The starting design was a 94-residue minibinder set against a DUF4348 domain-containing protein from Mucilaginibacter sp. PPCGB 2223. All structures and outcomes here were computed by a model, not measured in an experiment.

Target sequence: MMMACNGRHDKTVLSADKSFDAFFQLFKTDSVFQKSRIIFPLKVFTAGDEGESDTKTVTETRMKFIGLFIDKSEKGIVIKKMLSGNKTNIRFQIQDTGFEEEFTFIKINSKWYLSSVTDNSD

Starting binder sequence: EEERREVRDAAAVLQELLDEVDEFERDLARGPFSPPARRYYARLVKAVHFRIRLADLFPDDDDEENEKAYERLRRRFRRRRDRAPAAFRAEDRR

Structure prediction before any mutation:
């Protein structure tokens, strides 16, 4: 059958931006949607050792699917969402390990986009 | 400028890190760790794997920088493995 796949044609994609949560659920699971909602070149900030910081960018051709496997049932994983108008920060922390990754999303023309990633891990 | 001569292929450093983490995970599964210690170390292993995945997702164009990133992850893994659980290890052995 040459029928179109489920990806971009269902009502879920058409209503993806009705809330950040609806957007984020699809962003986590649909690779084509995810890539369409990343601002390239993607800015990645990394805290270095001894107070250093590093900034790099990732082009669309080098970008791989961001598999966010964080399940709320996993013990010791803390997810904090900080929504403020047209900006949402999603912070993933793994308890007691010093791991912290922050994803910054911005809303442009009523659509959410990943604009940067920050590794604050110590 | 003196320590650049020791830079290795980033893929080699990544493989060494993965092997080290896998060996530790095997030790964790069969070692004499208390349940609280096992939970802590399981979280640490998960954090390291997640960091590795993020580093692989966001590679630098310069392979030397990628090697440095993996070495940083290895140092952080070893530091957390060796320092934070001292109280857990002491209790487990008594």
């Amino acid at each position: 059958m040459m029928m179109a796949c489920n990806g971009r044609h269902d009502k879920t994609v058409l209503s993806a931006d009705k809330s950040f949560d609806a957007f984020f659920q699809l962003f986590k699971t649909d690779s084509v949607f995810q890539k369409s909602r990343i601002i390239f070149p993607l800015k990645v900030f990394t805290a270095g050792d001894e107070g250093e910081s590093d900034t790099k960018t990732v082009t669309e051709t080098r970008m791989k699917f961001i598999g966010l496997f964080i399940d709320k049932s996993e013990k010791g994983i803390v997810i904090k969402k900080m929504l403020s108008g047209n900006k949402t920060n999603i912070r993933f922390q793994i308890q007691d390990t010093g791991f912290e990754e922050e994803f910054t999303f911005i809303k442009i023309n009523s659509k959410w986009y990943l604009s940067s990633v920050t590794d604050n891990s110590d | 400028e003196e320590e650049r001569r020791e830079v290795r292929d980033a893929a080699a450093v990544l493989q060494e890190l993965l092997d080290e983490v896998d060996e530790f995970e095997r030790d964790l599964a069969r070692g004499p760790f208390s349940p609280p210690a096992r939970r802590y170390y399981a979280r640490l292993v998960k954090a390291v794997h997640f960091r590795i995945r993020l580093a692989d997702l966001f590679p630098d164009d310069d392979d030397e920088e990628n090697e440095k990133a993996y070495e940083r992850l290895r140092r952080r893994f070893r530091r957390r493995r060796d320092r934070a659980p001292a109280a857990f290890r002491a209790e487990d052995r008594r």

The binder's second helix lay across the target's strands and loops, with A47, F50 and R51 against target F99 and L57 against target K64 and I66. In the following loop, binder F58 reached into a hydrophobic patch that included target L42, V44, M63 and V117. Arginines on the binder's third helix met target D49, D119 and D122.

Each candidate made one change to the reference, meaning the best binder so far.

## Candidate 1: K46A

Binder K46, on the second helix, touched target I77 and formed a salt bridge with E74. Shortening it to alanine had no clear predicted effect. A46 only grazed target I94, while binder R53 took up a salt bridge with E74, which may have made up for the lost one.

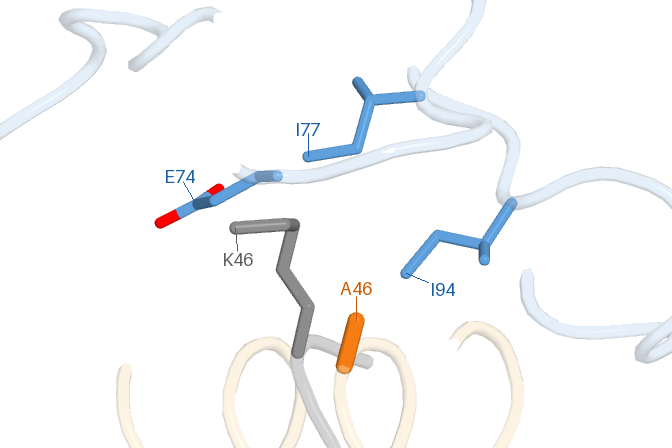
K46A with target E74, I77 and I94, showing the old side chain in gray, the new one in orange and target residues in blue. The close-ups each come from a single predicted structure, whose polar contacts are dashed; the text counts only contacts that most of the models share.

## Candidate 2: R72T

On the third helix, binder R72 rested against target D49. With threonine there, the design was about as likely to bind, by the model. T72 made no lasting contact, and binder R79 paired with D49. The arginine seemed to contribute little in this pose.

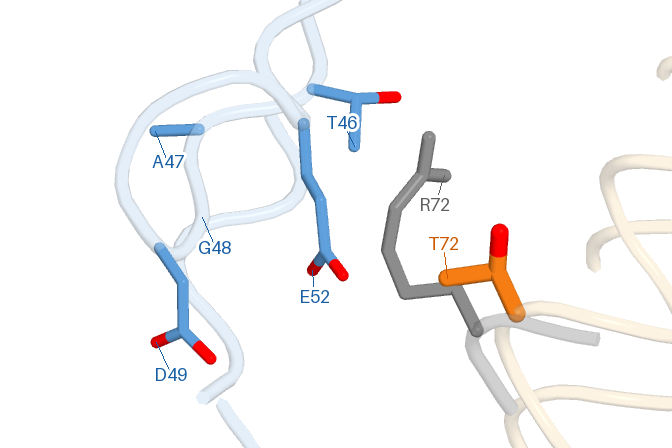
R72T near target T46, A47, G48, D49 and E52.

## Candidate 3: Y40F

Binder Y40 lay against target D96 at one end of the interface. Removing its hydroxyl left the prediction essentially unchanged. F40 kept the same contact, suggesting that the ring was enough to make it.

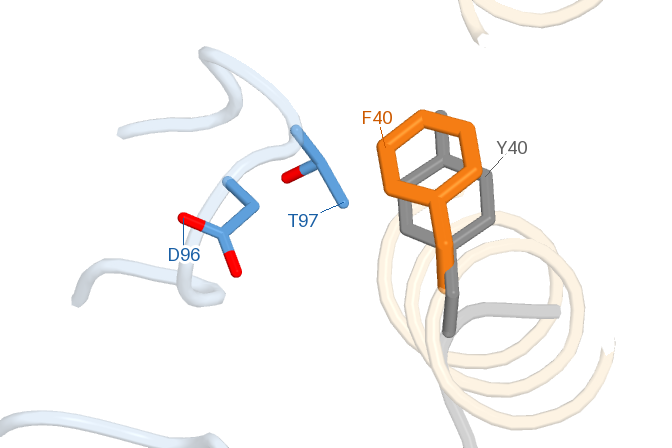
Y40F beside target D96 and T97.

## Candidate 4: R72Q

Binder R72, still next to target D49, became glutamine, which is polar but uncharged. The predicted effect was neutral. Q72 also reached D49, so that contact apparently needed no positive charge.

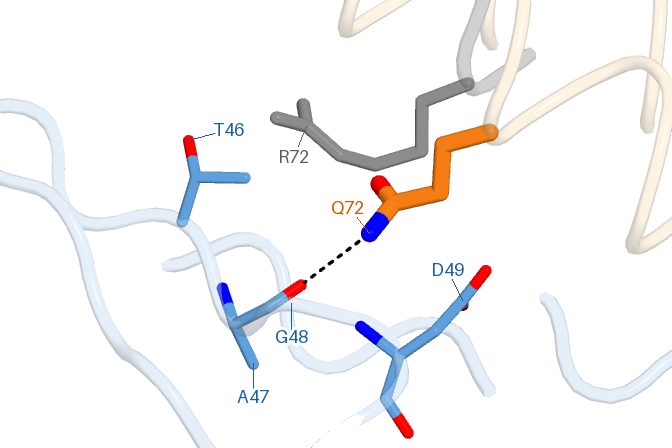
R72Q with target T46, A47, G48 and D49.

## Candidate 5: D56R

This change reversed the charge of binder D56, which formed a salt bridge with target K64 near the end of the second helix. By the model, binding was neither more nor less likely. R56 found no stable partner, while binder R53 and L54 gained contact with target L68. The bridge was probably dispensable, as exposed ion pairs often are.

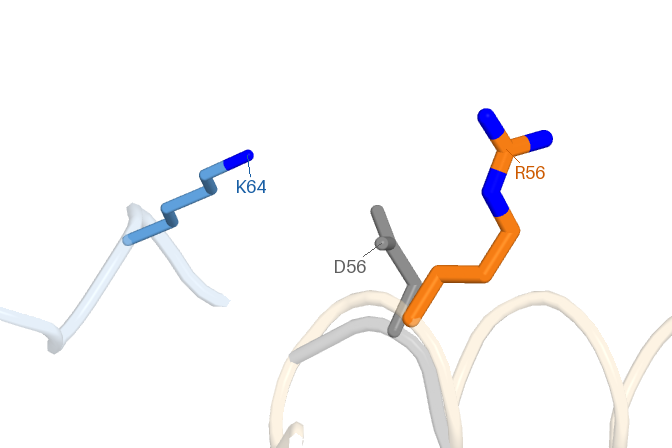
D56R and target K64.

## Candidate 6: D61E

In the binder's loop, D61 was paired with target R62. Lengthening it to glutamate made little difference to the prediction. E61 still touched R62 but lost the salt bridge, suggesting that this pairing also carried little weight.

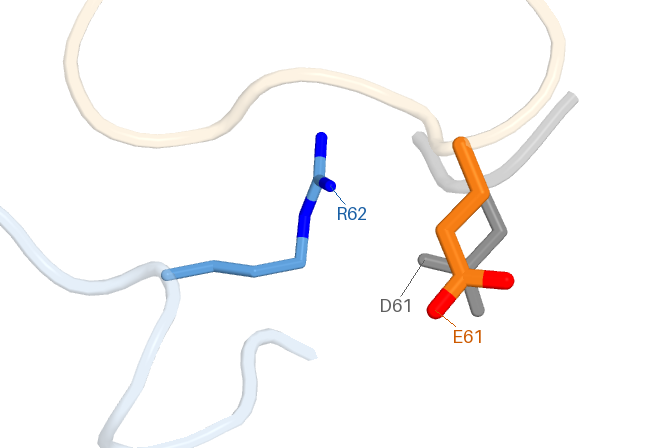
D61E next to target R62.

## Candidate 7: R51K

Binder R51, midway along the second helix, leaned on target F99 without forming a salt bridge. With lysine in its place, the design was far more likely to bind, by the model.

K51 kept the F99 contact, hydrogen-bonded to the backbone of target E100 and formed salt bridges with target E101 and D119. Binder L44 and V48 also settled against F99. Since the charge was unchanged, shape was the likely cause: lysine's compact amino group may have fitted among these acidic groups where arginine's broad, flat tip could not. R51K became the reference.

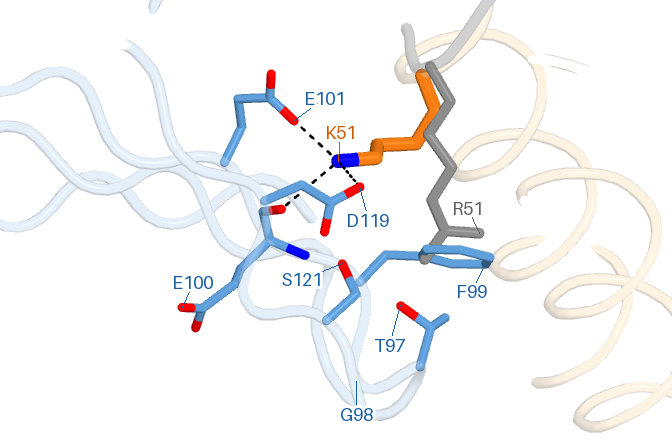
R51K among target residues including F99, E100, E101 and D119.

## Candidate 8: L57A

At the end of the second helix, binder L57 touched target K64 and I66, and its backbone hydrogen-bonded to that of K64. The predicted effect of trimming it to alanine was positive.

A57 retained the backbone bond and the I66 contact. Elsewhere, binder K46 regained its bridge to target E74, while binder F50 and L54 lost contact with target L68. A small side chain may have let the helix end sit more comfortably against the target's loop. The reference became R51K+L57A.

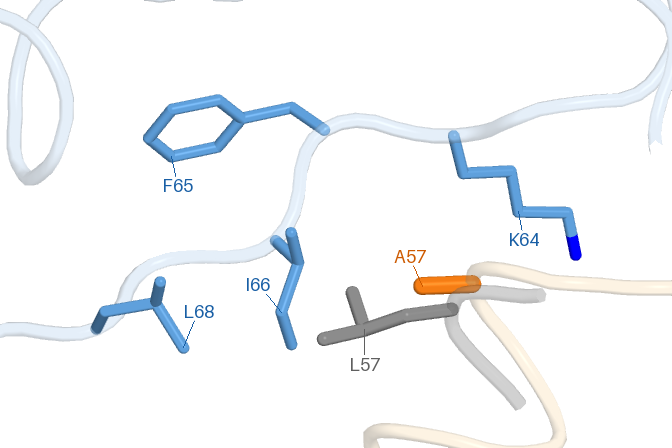
L57A with target K64, F65, I66 and L68.

## Candidate 9: A57Q

Binder A57, with its backbone bond to target K64 and its contact with I66, was replaced by glutamine. This candidate was less likely to bind, by the model. Q57 kept both interactions and added contact with target F65 and a hydrogen bond to the G67 backbone, but binder L54 lost touch with I66. As with leucine, a longer side chain may have crowded the site, outweighing the added contacts. Alanine stayed.

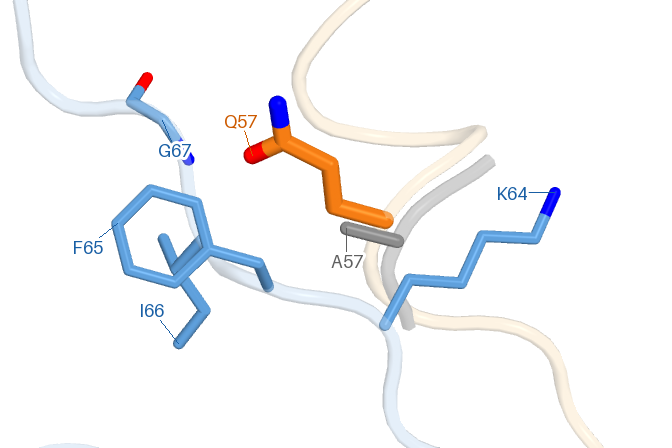
A57Q along target K64, F65, I66 and G67.

## Candidate 10: F58M

Binder F58 occupied the hydrophobic patch of target L42, V44, M63, I66, F103 and V117, and its backbone hydrogen-bonded to target K56. Methionine made the design more likely to bind, by the model.

M58 kept the backbone bond and touched V44, M63, I66 and V117, giving up L42 and F103. Binder D60 gained a hydrogen bond to the backbone of target T57. A flexible hydrophobic chain may have suited the patch better than a rigid ring and let the loop settle. The reference became R51K+L57A+F58M.

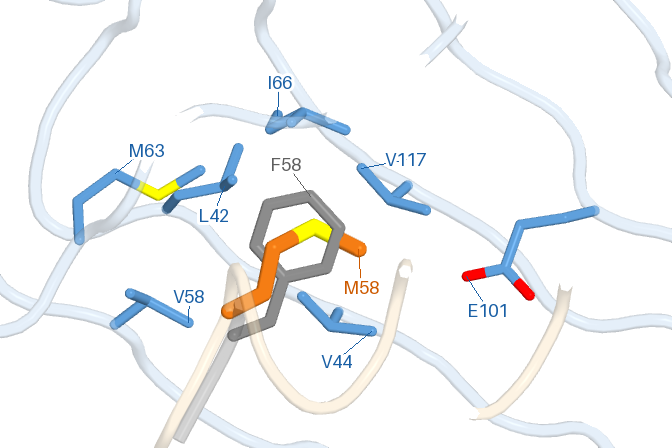
F58M with target residues including L42, V44, M63, I66 and V117.

## Candidate 11: R43Q

On the second helix, binder R43 stretched across target G76, I94, Q95 and T97 and formed a salt bridge with D96. The model's verdict was much the same for glutamine. Q43 merely brushed that surface and lost the bridge, while binder A47 gained contact with T97. Despite its reach, the arginine appeared replaceable.

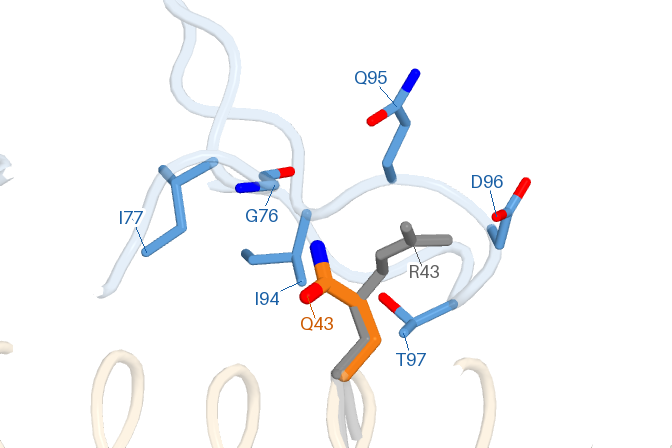
R43Q facing target G76, I94, Q95, D96 and T97.

## Candidate 12: V48I

Binder V48 was among the side chains surrounding target F99. Enlarging it to isoleucine had no appreciable predicted effect. I48 still touched F99, but binder L73 no longer did, so the extra carbon may simply have traded one hydrophobic contact for another.

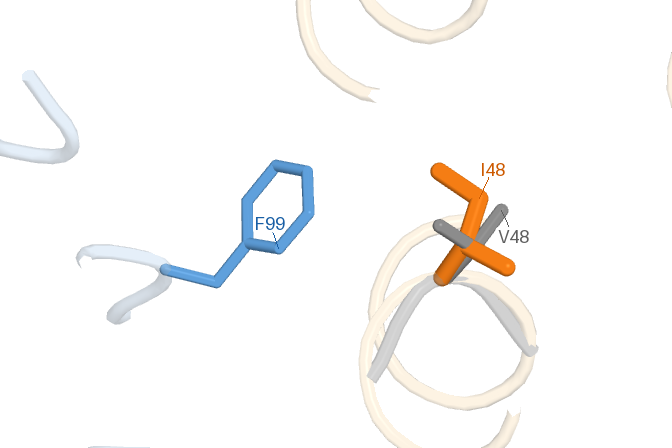
V48I against target F99.

## Candidate 13: R80L

From the third helix, binder R80 lay against target F99 and hydrogen-bonded to the backbones of T97 and D122. For leucine, the predicted effect was negative. L80 touched T97 and F99, but its side chain could not form hydrogen bonds, and binder L44 lost its F99 contact. The arginine had probably secured this edge by linking separate target loops, and it was kept.

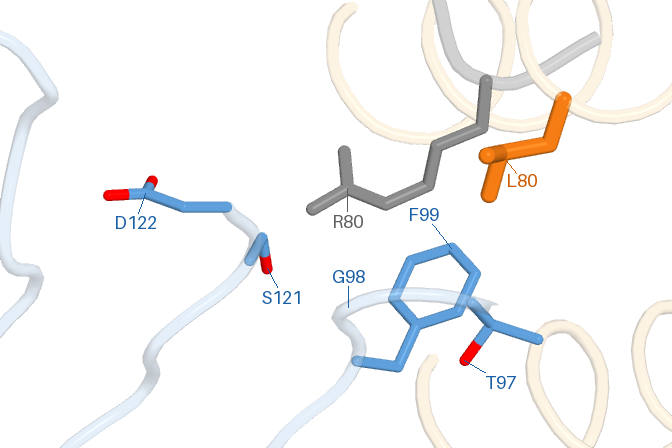
R80L with target T97, G98, F99, S121 and D122.

## Candidate 14: R72A

In this reference, binder R72 touched target T46 and formed a salt bridge with D54. Cutting it back to alanine left the design less likely to bind, by the model. A72 had no persistent contact, and the binder's loop lost its links from M58 to target V44 and from D60 to target T57.

Threonine and glutamine had been tolerated in the starting design, where R72 lacked the D54 bridge. The arginine may have come to matter only with its new partners, although the different replacements leave this uncertain. R72 stayed.

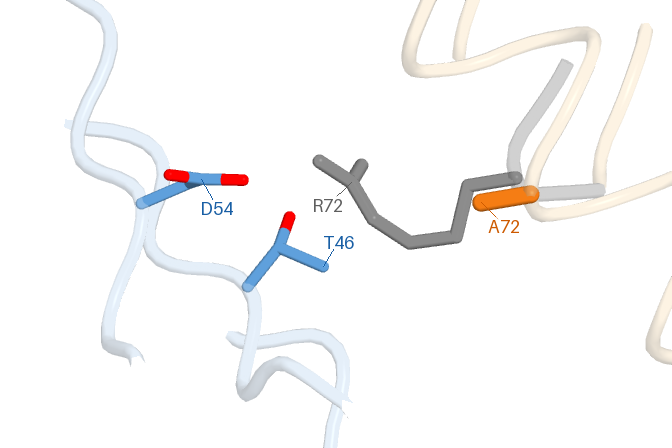
R72A opposite target T46 and D54.

## Candidate 15: P59E

Binder P59 sat in the loop against target R62. Swapping it for glutamate brought no real shift in the prediction. E59 kept the contact and added a salt bridge with R62, while binder D61 lost its hydrogen bond to target T59. Any benefit from the bridge may have been offset by that loss or by a more flexible loop.

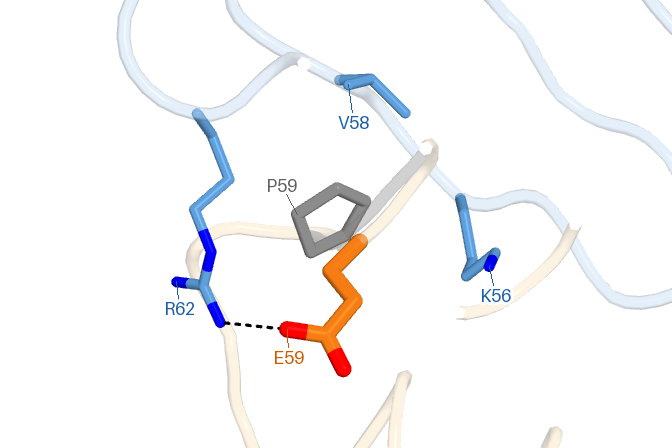
P59E near target K56, V58 and R62.

## Candidate 16: A57F

Binder A57, touching target K64 and I66 and bonded to the K64 backbone, became phenylalanine. The predicted effect was strongly negative. F57 still touched I66, but the backbone hydrogen bond was gone, and binder M58 lost its own I66 contact. The ring probably pushed the helix end away from the target, consistent with alanine also outperforming leucine and glutamine. A57 was retained.

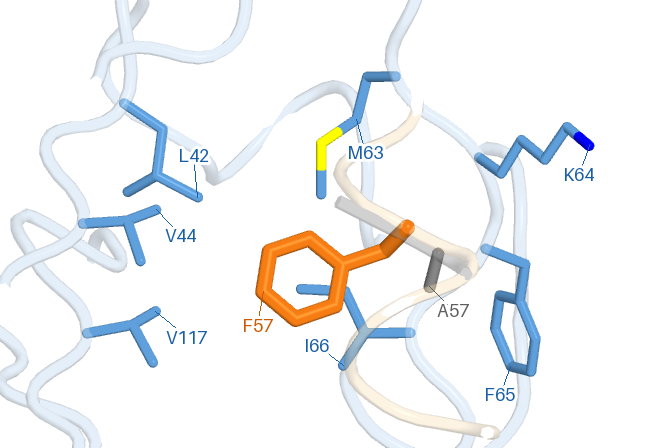
A57F with target residues including M63, K64, F65 and I66.

## Candidate 17: L54I

On the second helix, binder L54 met target E101 and F103. Its isomer, isoleucine, was about equally likely to bind, by the model. I54 touched the same residues, suggesting that the site accepted either branching pattern at this size.

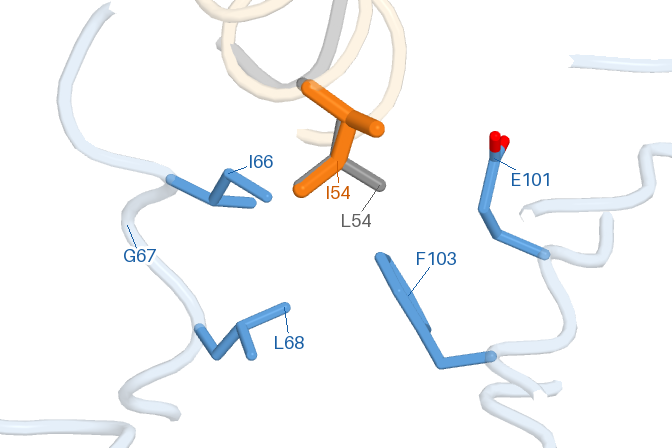
L54I with target I66, G67, L68, E101 and F103.

## Candidate 18: P59D

Binder P59, still resting on target R62, was changed to aspartate. The predicted effect was negligible. D59 formed salt bridges with target R62 and K64, and binder D61 also paired with R62. As with glutamate, added ion pairs brought no predicted gain, perhaps because water competed for them.

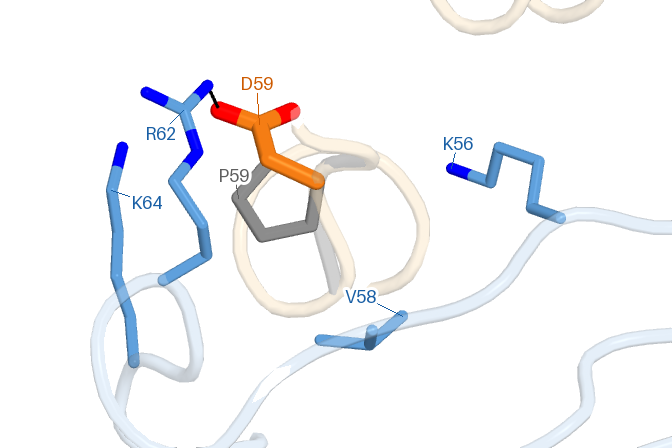
P59D near target K56, V58, R62 and K64.

## The best design and what the target favors

The best design was R51K+L57A+F58M. By the model, it was far more likely to bind than the starting design, and its interface was predicted with confidence.

Final binder sequence: EEERREVRDAAAVLQELLDEVDEFERDLARGPFSPPARRYYARLVKAVHFKIRLADAMPDDDDEENEKAYERLRRRFRRRRDRAPAAFRAEDRR

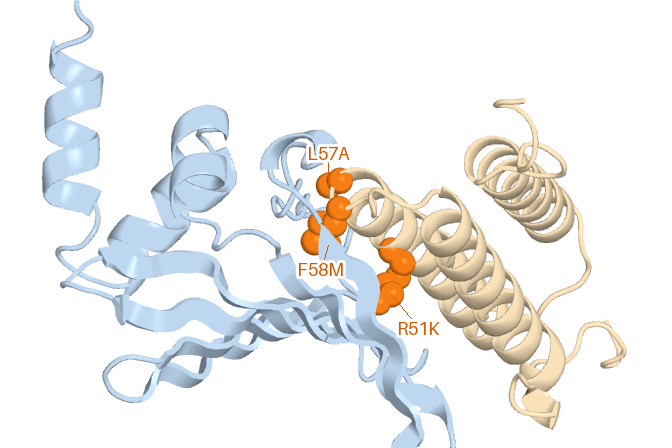
The whole final complex, with the target in pale blue, the binder in pale orange and side chains that differ from the start as orange spheres.

The predictions favored lysine at binder position 51, reaching past target F99 to E101, D119 and the E100 backbone. They favored a small residue at binder position 57, with the backbone bond to target K64 intact, and flexible, hydrophobic methionine at 58, against target V44, M63, I66 and V117. Binder L44, A47, V48 and L73 provided nonpolar surroundings for target F99, and isoleucine was tolerated at binder positions 48 and 54.

On the binder's third helix, the predictions favored keeping R80 for its hydrogen bonds to the target backbone, and R72 where it paired with target D54. Adding or removing salt bridges at binder positions 43, 46, 56, 59 and 61 made little predicted difference. The changes to avoid, by the model, were stripping those arginines of their polar ends and, above all, placing a bulky side chain at binder position 57.